Designing a minibinder against Pedobacter adenylyl-sulfate kinase

The target is adenylyl-sulfate kinase from Pedobacter.

Target sequence: MKLPHQKGMVIWLMGLSGAGKSTISNLFEEQLNESGFFSIKLDGDEMRKGLNHNLGFSMDDRAENIRRAAETAKIIALNGIIVTCSFITPLNAHREIARTILGDMYFEVFIDCPLDVCEQRDIKGLYEQAYNNTLKNFTGISSAFERPENPDLVLHTDHFTAKQCCDQLHNAVKTRIADIS

Starting binder: MSKDREKLRKSALRYFREKLRKIREEMAEASGRSKEDAKELLKSVARQLMKFVRKVLRREEERERKRRRKDR

Every structure and binding outcome here is a computed prediction, not a measurement.

The first trial is K22R+S31M+K55V. In the starting binder, K22 grazes target N79, S31 has no lasting contact, and K55 hydrogen-bonds to target N33. The combination is predicted to strengthen binding and becomes the parent, the design that later trials build on. V55 rests against target N33 and E34, while R22 and M31 add no contacts. Snug packing may be worth more than the lysine's hydrogen bond, though no single substitution can take the credit.

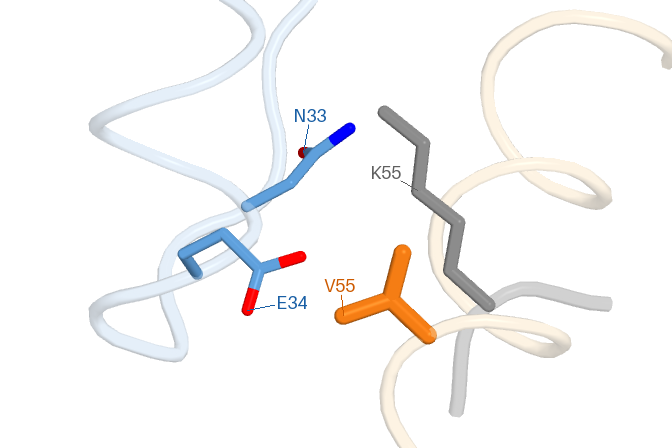
K55V beside target N33 and E34, with the old side chain gray, the new one orange and target residues blue. Throughout, dashed lines are the polar contacts of just the one model drawn; some don't hold up in repeat predictions, and the text doesn't count them.

Next comes L8F+E26F+L41M. The parent's L8 touches target M1, E26 lies against target I75, and L41 just reaches target L42 and T72. The variant is thought to be far less able to bind and is dropped. The binder sits differently, with F8 on target L51 and H53, F26 on target F38, and M41 near the target's chain ends. That rearrangement obscures which substitution is responsible.

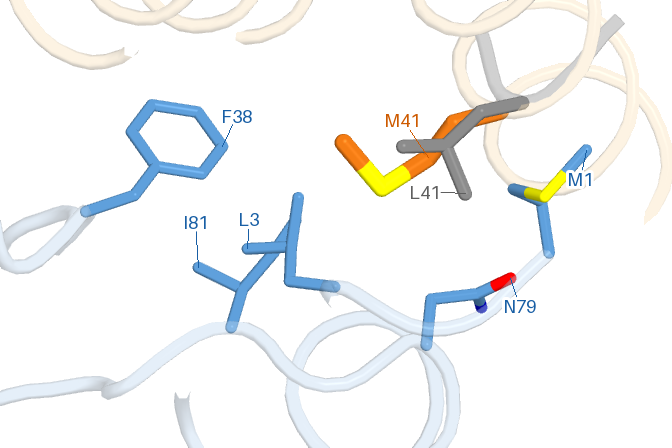
L41M with target M1, L3, F38, N79 and I81, the parent overlaid on the variant's pose.

In I23L+K51Y+V56Y, the old isoleucine sits against target I75, I76 and N79, the lysine forms a salt bridge with target E29, and the valine brushes target M1. Predicted affinity is badly compromised, so the parent stays. The model finds no reliable placement for this variant. Tyrosine cannot keep the salt bridge, but there are no contacts to confirm that explanation.

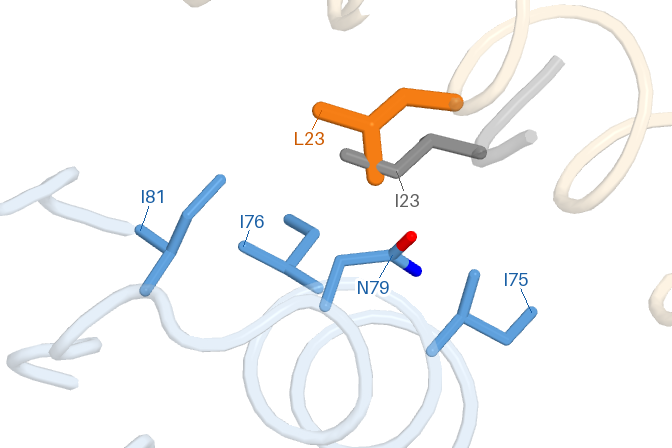
I23L with target I75, I76, N79 and I81.

I23V+L41F shortens that same isoleucine and enlarges the leucine that skims target L42 and T72. Compared with the parent, it is predicted to enhance affinity, and both substitutions carry forward. V23 keeps the isoleucine's partners, while F41 settles against target L42, L51, T72 and I76. The ring plausibly fills a largely hydrophobic patch that leucine hardly reaches, although the smaller valine may also help.

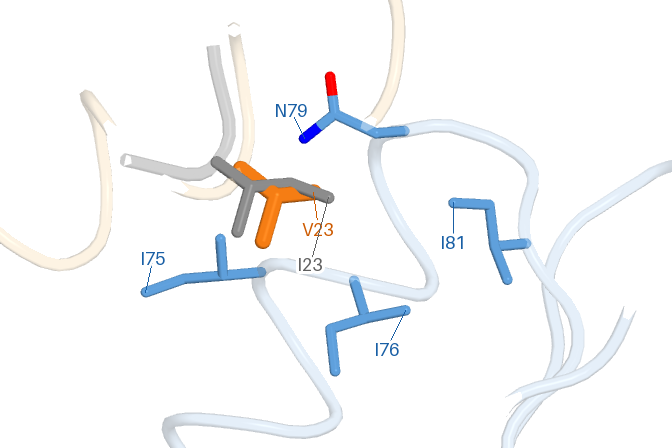
I23V with target I75, I76, N79 and I81.

The new parent then receives M27L+R33F+K66R. Its M27 touches target L51, T72 and I75, its loop residue R33 meets target L51 and R68, and K66 has no stable partner. The set leaves predicted binding about unchanged and is not kept. F33 removes a pairing of positive charges, but L27 loses target L51, and binder F41 loses target T72 and I76. Less repulsion may be offset by poorer packing.

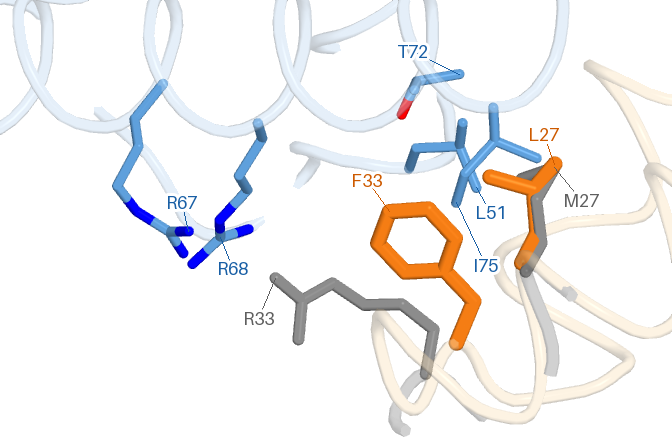
R33F and M27L with target L51, R67, R68, T72 and I75.

R22D+A30V+F52Y alters two first-helix residues that lightly touch target N79 and I75, respectively, plus a second-helix ring nestled among target L3, N33, G36, F37 and F38. The variant is expected to be much less able to bind and is discarded. Y52 hydrogen-bonds to the backbone of target G36 but loses L3, and V30 presses on target E71 and I75. Binder E26 and M27 lose contacts with target N79 and I75, suggesting a disturbed first helix.

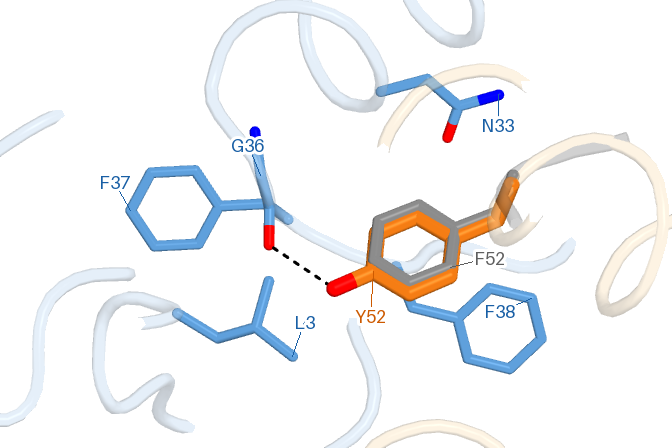
F52Y with target L3, N33, G36, F37 and F38.

R33F+F52Y combines that ring substitution with replacement of the arginine beside target L51 and R68. Modeled affinity is essentially unaltered, and the parent stands. F33 touches both of the arginine's partners, and Y52 again trades target L3 for the backbone bond. Tyrosine thus seems tolerable, which shifts suspicion for the previous result toward R22D or A30V.

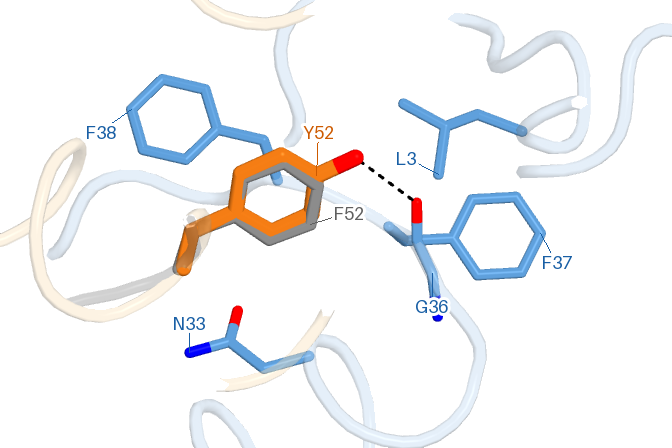
F52Y among target L3, N33, G36, F37 and F38.

E26V+D37Y+R59Y replaces three charged residues. Binder E26 hydrogen-bonds to target N79, D37 does so to target H53, and R59 holds target E34 through a salt bridge and a backbone hydrogen bond. The set is predicted to reduce affinity and is left behind. The binder relocates, putting V26 on target N33, Y37 on target M1 and Y59 on target E64. Together, the original polar links may help fix its position.

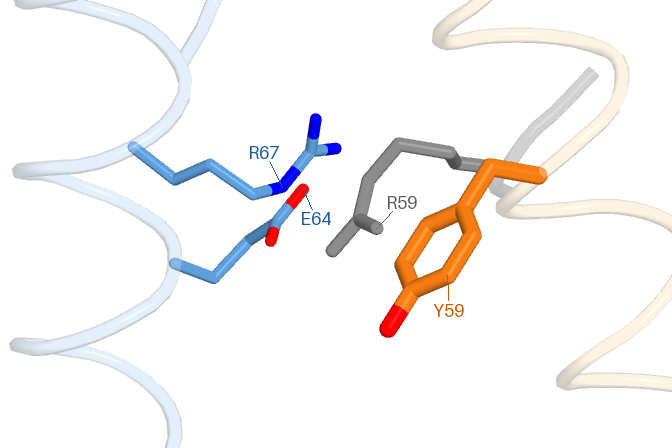
R59Y with target E64 and R67, the parent overlaid on the variant's pose.

In R22D+V23N+Q48R, the old arginine grazes target N79, the valine contacts target I75, I76 and N79, and the glutamine hydrogen-bonds to the backbone of target K41. The trio greatly weakens predicted binding and is dropped. The binder shifts, with D22 out of steady contact, N23 touching only target I75, and R48 lying on target F38 and I40. Polar asparagine probably suits the isoleucine patch poorly, though the lost backbone bond or the charge reversal could also matter.

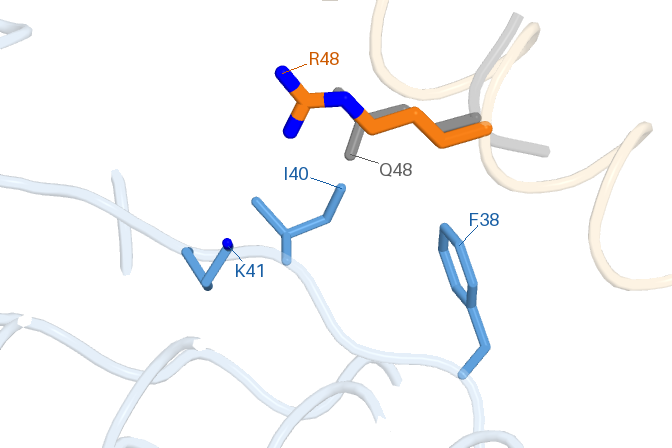
Q48R with target F38, I40 and K41, the parent overlaid on the variant's pose.

D37P+V45A+K51R works along the binder's second helix, where the old residues bond to target H53, touch target I40 and pair with target E29, respectively. The variant is thought to be about as able to bind as the parent, which is retained. P37 exchanges the hydrogen bond for contact with target L51, and A45 makes only glancing contact. R51 keeps the salt bridge but approaches the target's positive K41. Small gains and losses may cancel.

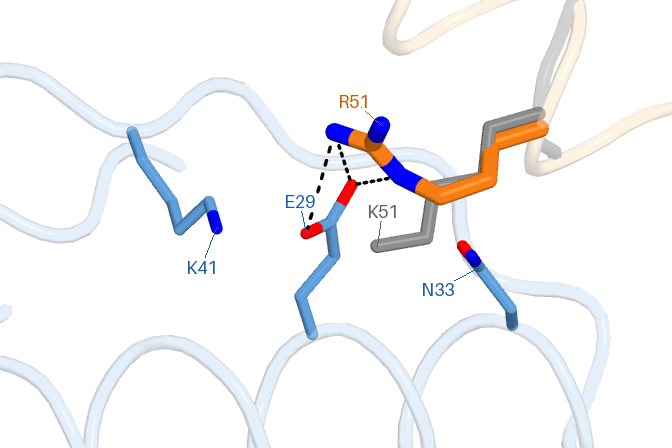
K51R with target E29, N33 and K41.

The next trial is A30V+R47E+L49I. Binder A30 brushes target I75, R47 has no regular partner, and L49 leans on target F38. Computed affinity is severely compromised, and the set is discarded. V30 now sits against target I75, I49 still meets target F38, and E47 stays free, so these contacts explain little. Binder F16 and L20 do lose target Q6 and I81. Both trials containing A30V fare badly, hinting that extra bulk there unsettles the first helix.

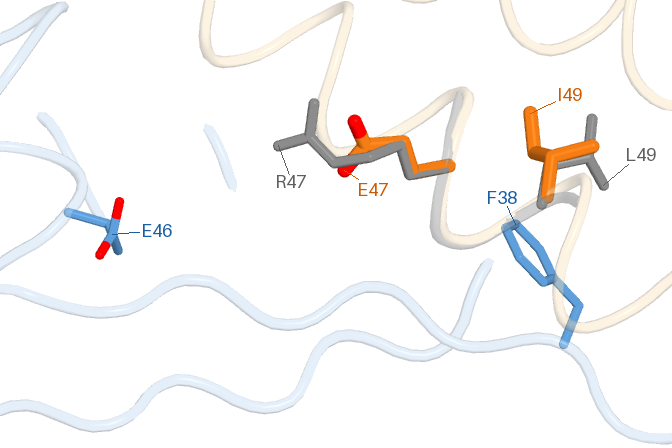
L49I and R47E with target F38 and E46.

M31A+V55L+R63K changes a methionine on target I75, a valine on target N33 and E34, and an arginine on target M1. Relative to the parent, it is predicted to reduce affinity and is not adopted. A31 and K63 make no lasting contact, and L55, despite its size, only skims target N33. Thinner packing across these sites is a likely cause.

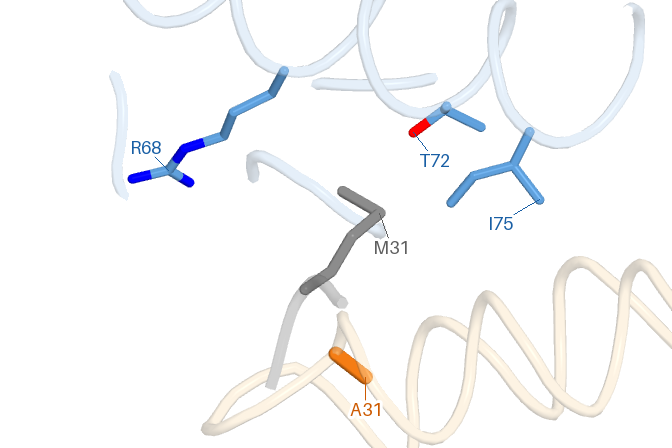
M31A with target R68, T72 and I75.

E26L+V45I+F52W replaces the glutamate that touches target I75 and bonds to N79, the valine on target I40, and the ring beside target G36 to F38. It sharply weakens modeled binding, so the parent remains. L26 keeps target I75 but cannot bond to N79, and I45 stays on target I40. W52 loses target L3 and bonds to the backbone of G36 and F37. Either the missing glutamate or the bulkier ring could be costly.

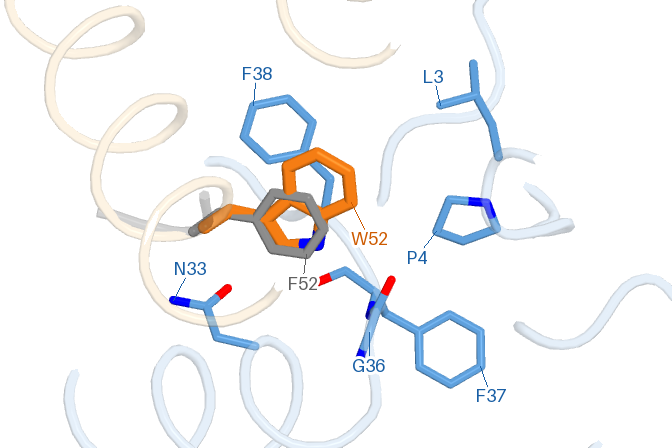
F52W with target L3, P4, N33, G36, F37 and F38.

E26L+F52Y revisits the glutamate at target I75 and N79 and the same ring, leaving binder V45 alone. This variant is expected to be far less able to bind and is dropped. L26 touches only target I75, Y52 bonds to target G36, and binder K19 also loses its bond to target N79. Since F52Y is tolerated alongside R33F, E26L is the likelier cause, probably through a weaker hold on that asparagine.

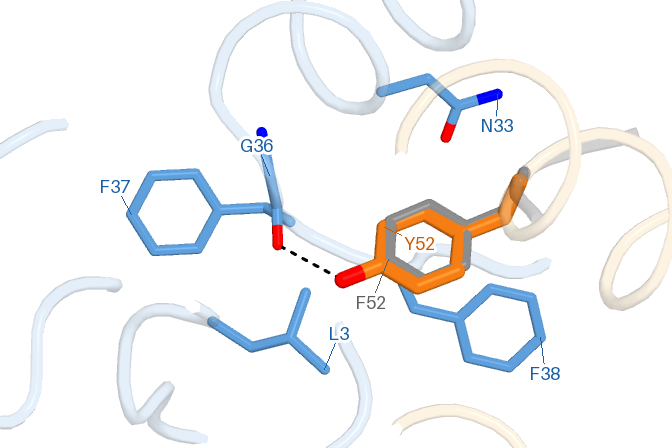
F52Y beside target L3, N33, G36, F37 and F38.

In K19G+K51H+R59M, the parent's K19 bonds to the backbone of target N79 and touches I81, while its K51 and R59 form salt bridges with target E29 and E34. Predicted affinity is heavily compromised, and the parent is kept. G19 scarcely reaches target N79, H51 bonds to target E30 instead, and M59 merely rests on target E34. Losing both bridges probably hurts, and glycine may also loosen the helix.

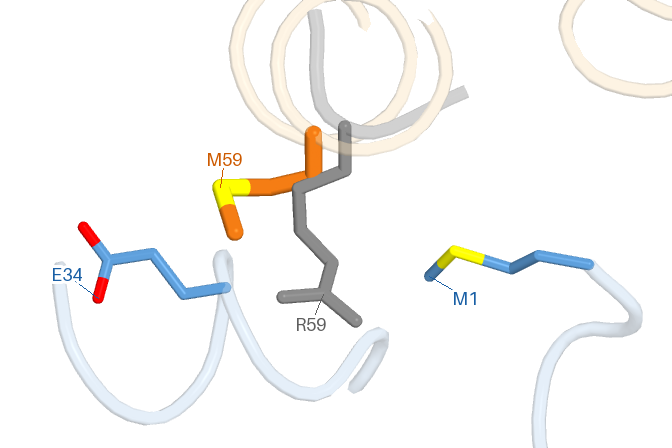
R59M with target M1 and E34.

The best design overall comes from the fourth trial. It carries K22R+I23V+S31M+L41F+K55V and is predicted to bind far better than the starting binder.

Final binder: MSKDREKLRKSALRYFREKLRRVREEMAEAMGRSKEDAKEFLKSVARQLMKFVRVVLRREEERERKRRRKDR

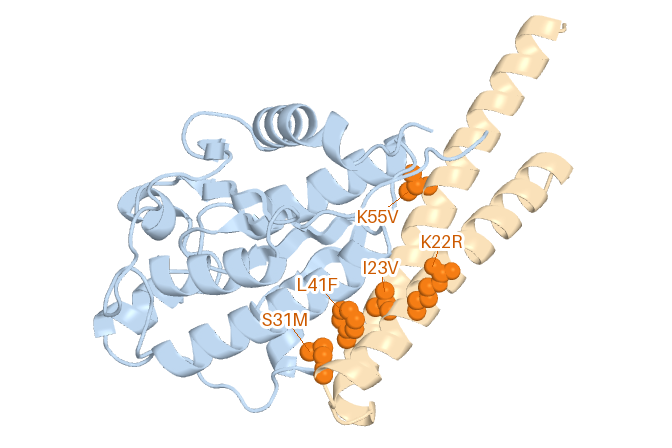
The final complex, with the target pale blue, the binder pale orange and side chains that differ from the start as orange spheres.

For this target, the predictions favor hydrophobic packing held in place by polar links. On the binder, that means phenylalanine at 41, valine at 23 and methionine at 27 to cover the target patch around L51, T72, I75 and I76. It also means phenylalanine at 52 against target G36 to F38, with tyrosine apparently tolerated, and a compact valine at 55. The favored polar links run from binder K19 and E26 to target N79, from binder Q48 to the backbone of target K41, and from positive residues at binder 51 and 59 to target E29 and E34.

Binder positions 33, 37 and 45 appear more forgiving. The predictions disfavor combinations that put a hydrophobic residue at 26, valine at 30, aspartate at 22 or asparagine at 23, or that remove the salt bridges. Because the substitutions come in groups, each of these single-position preferences remains an inference.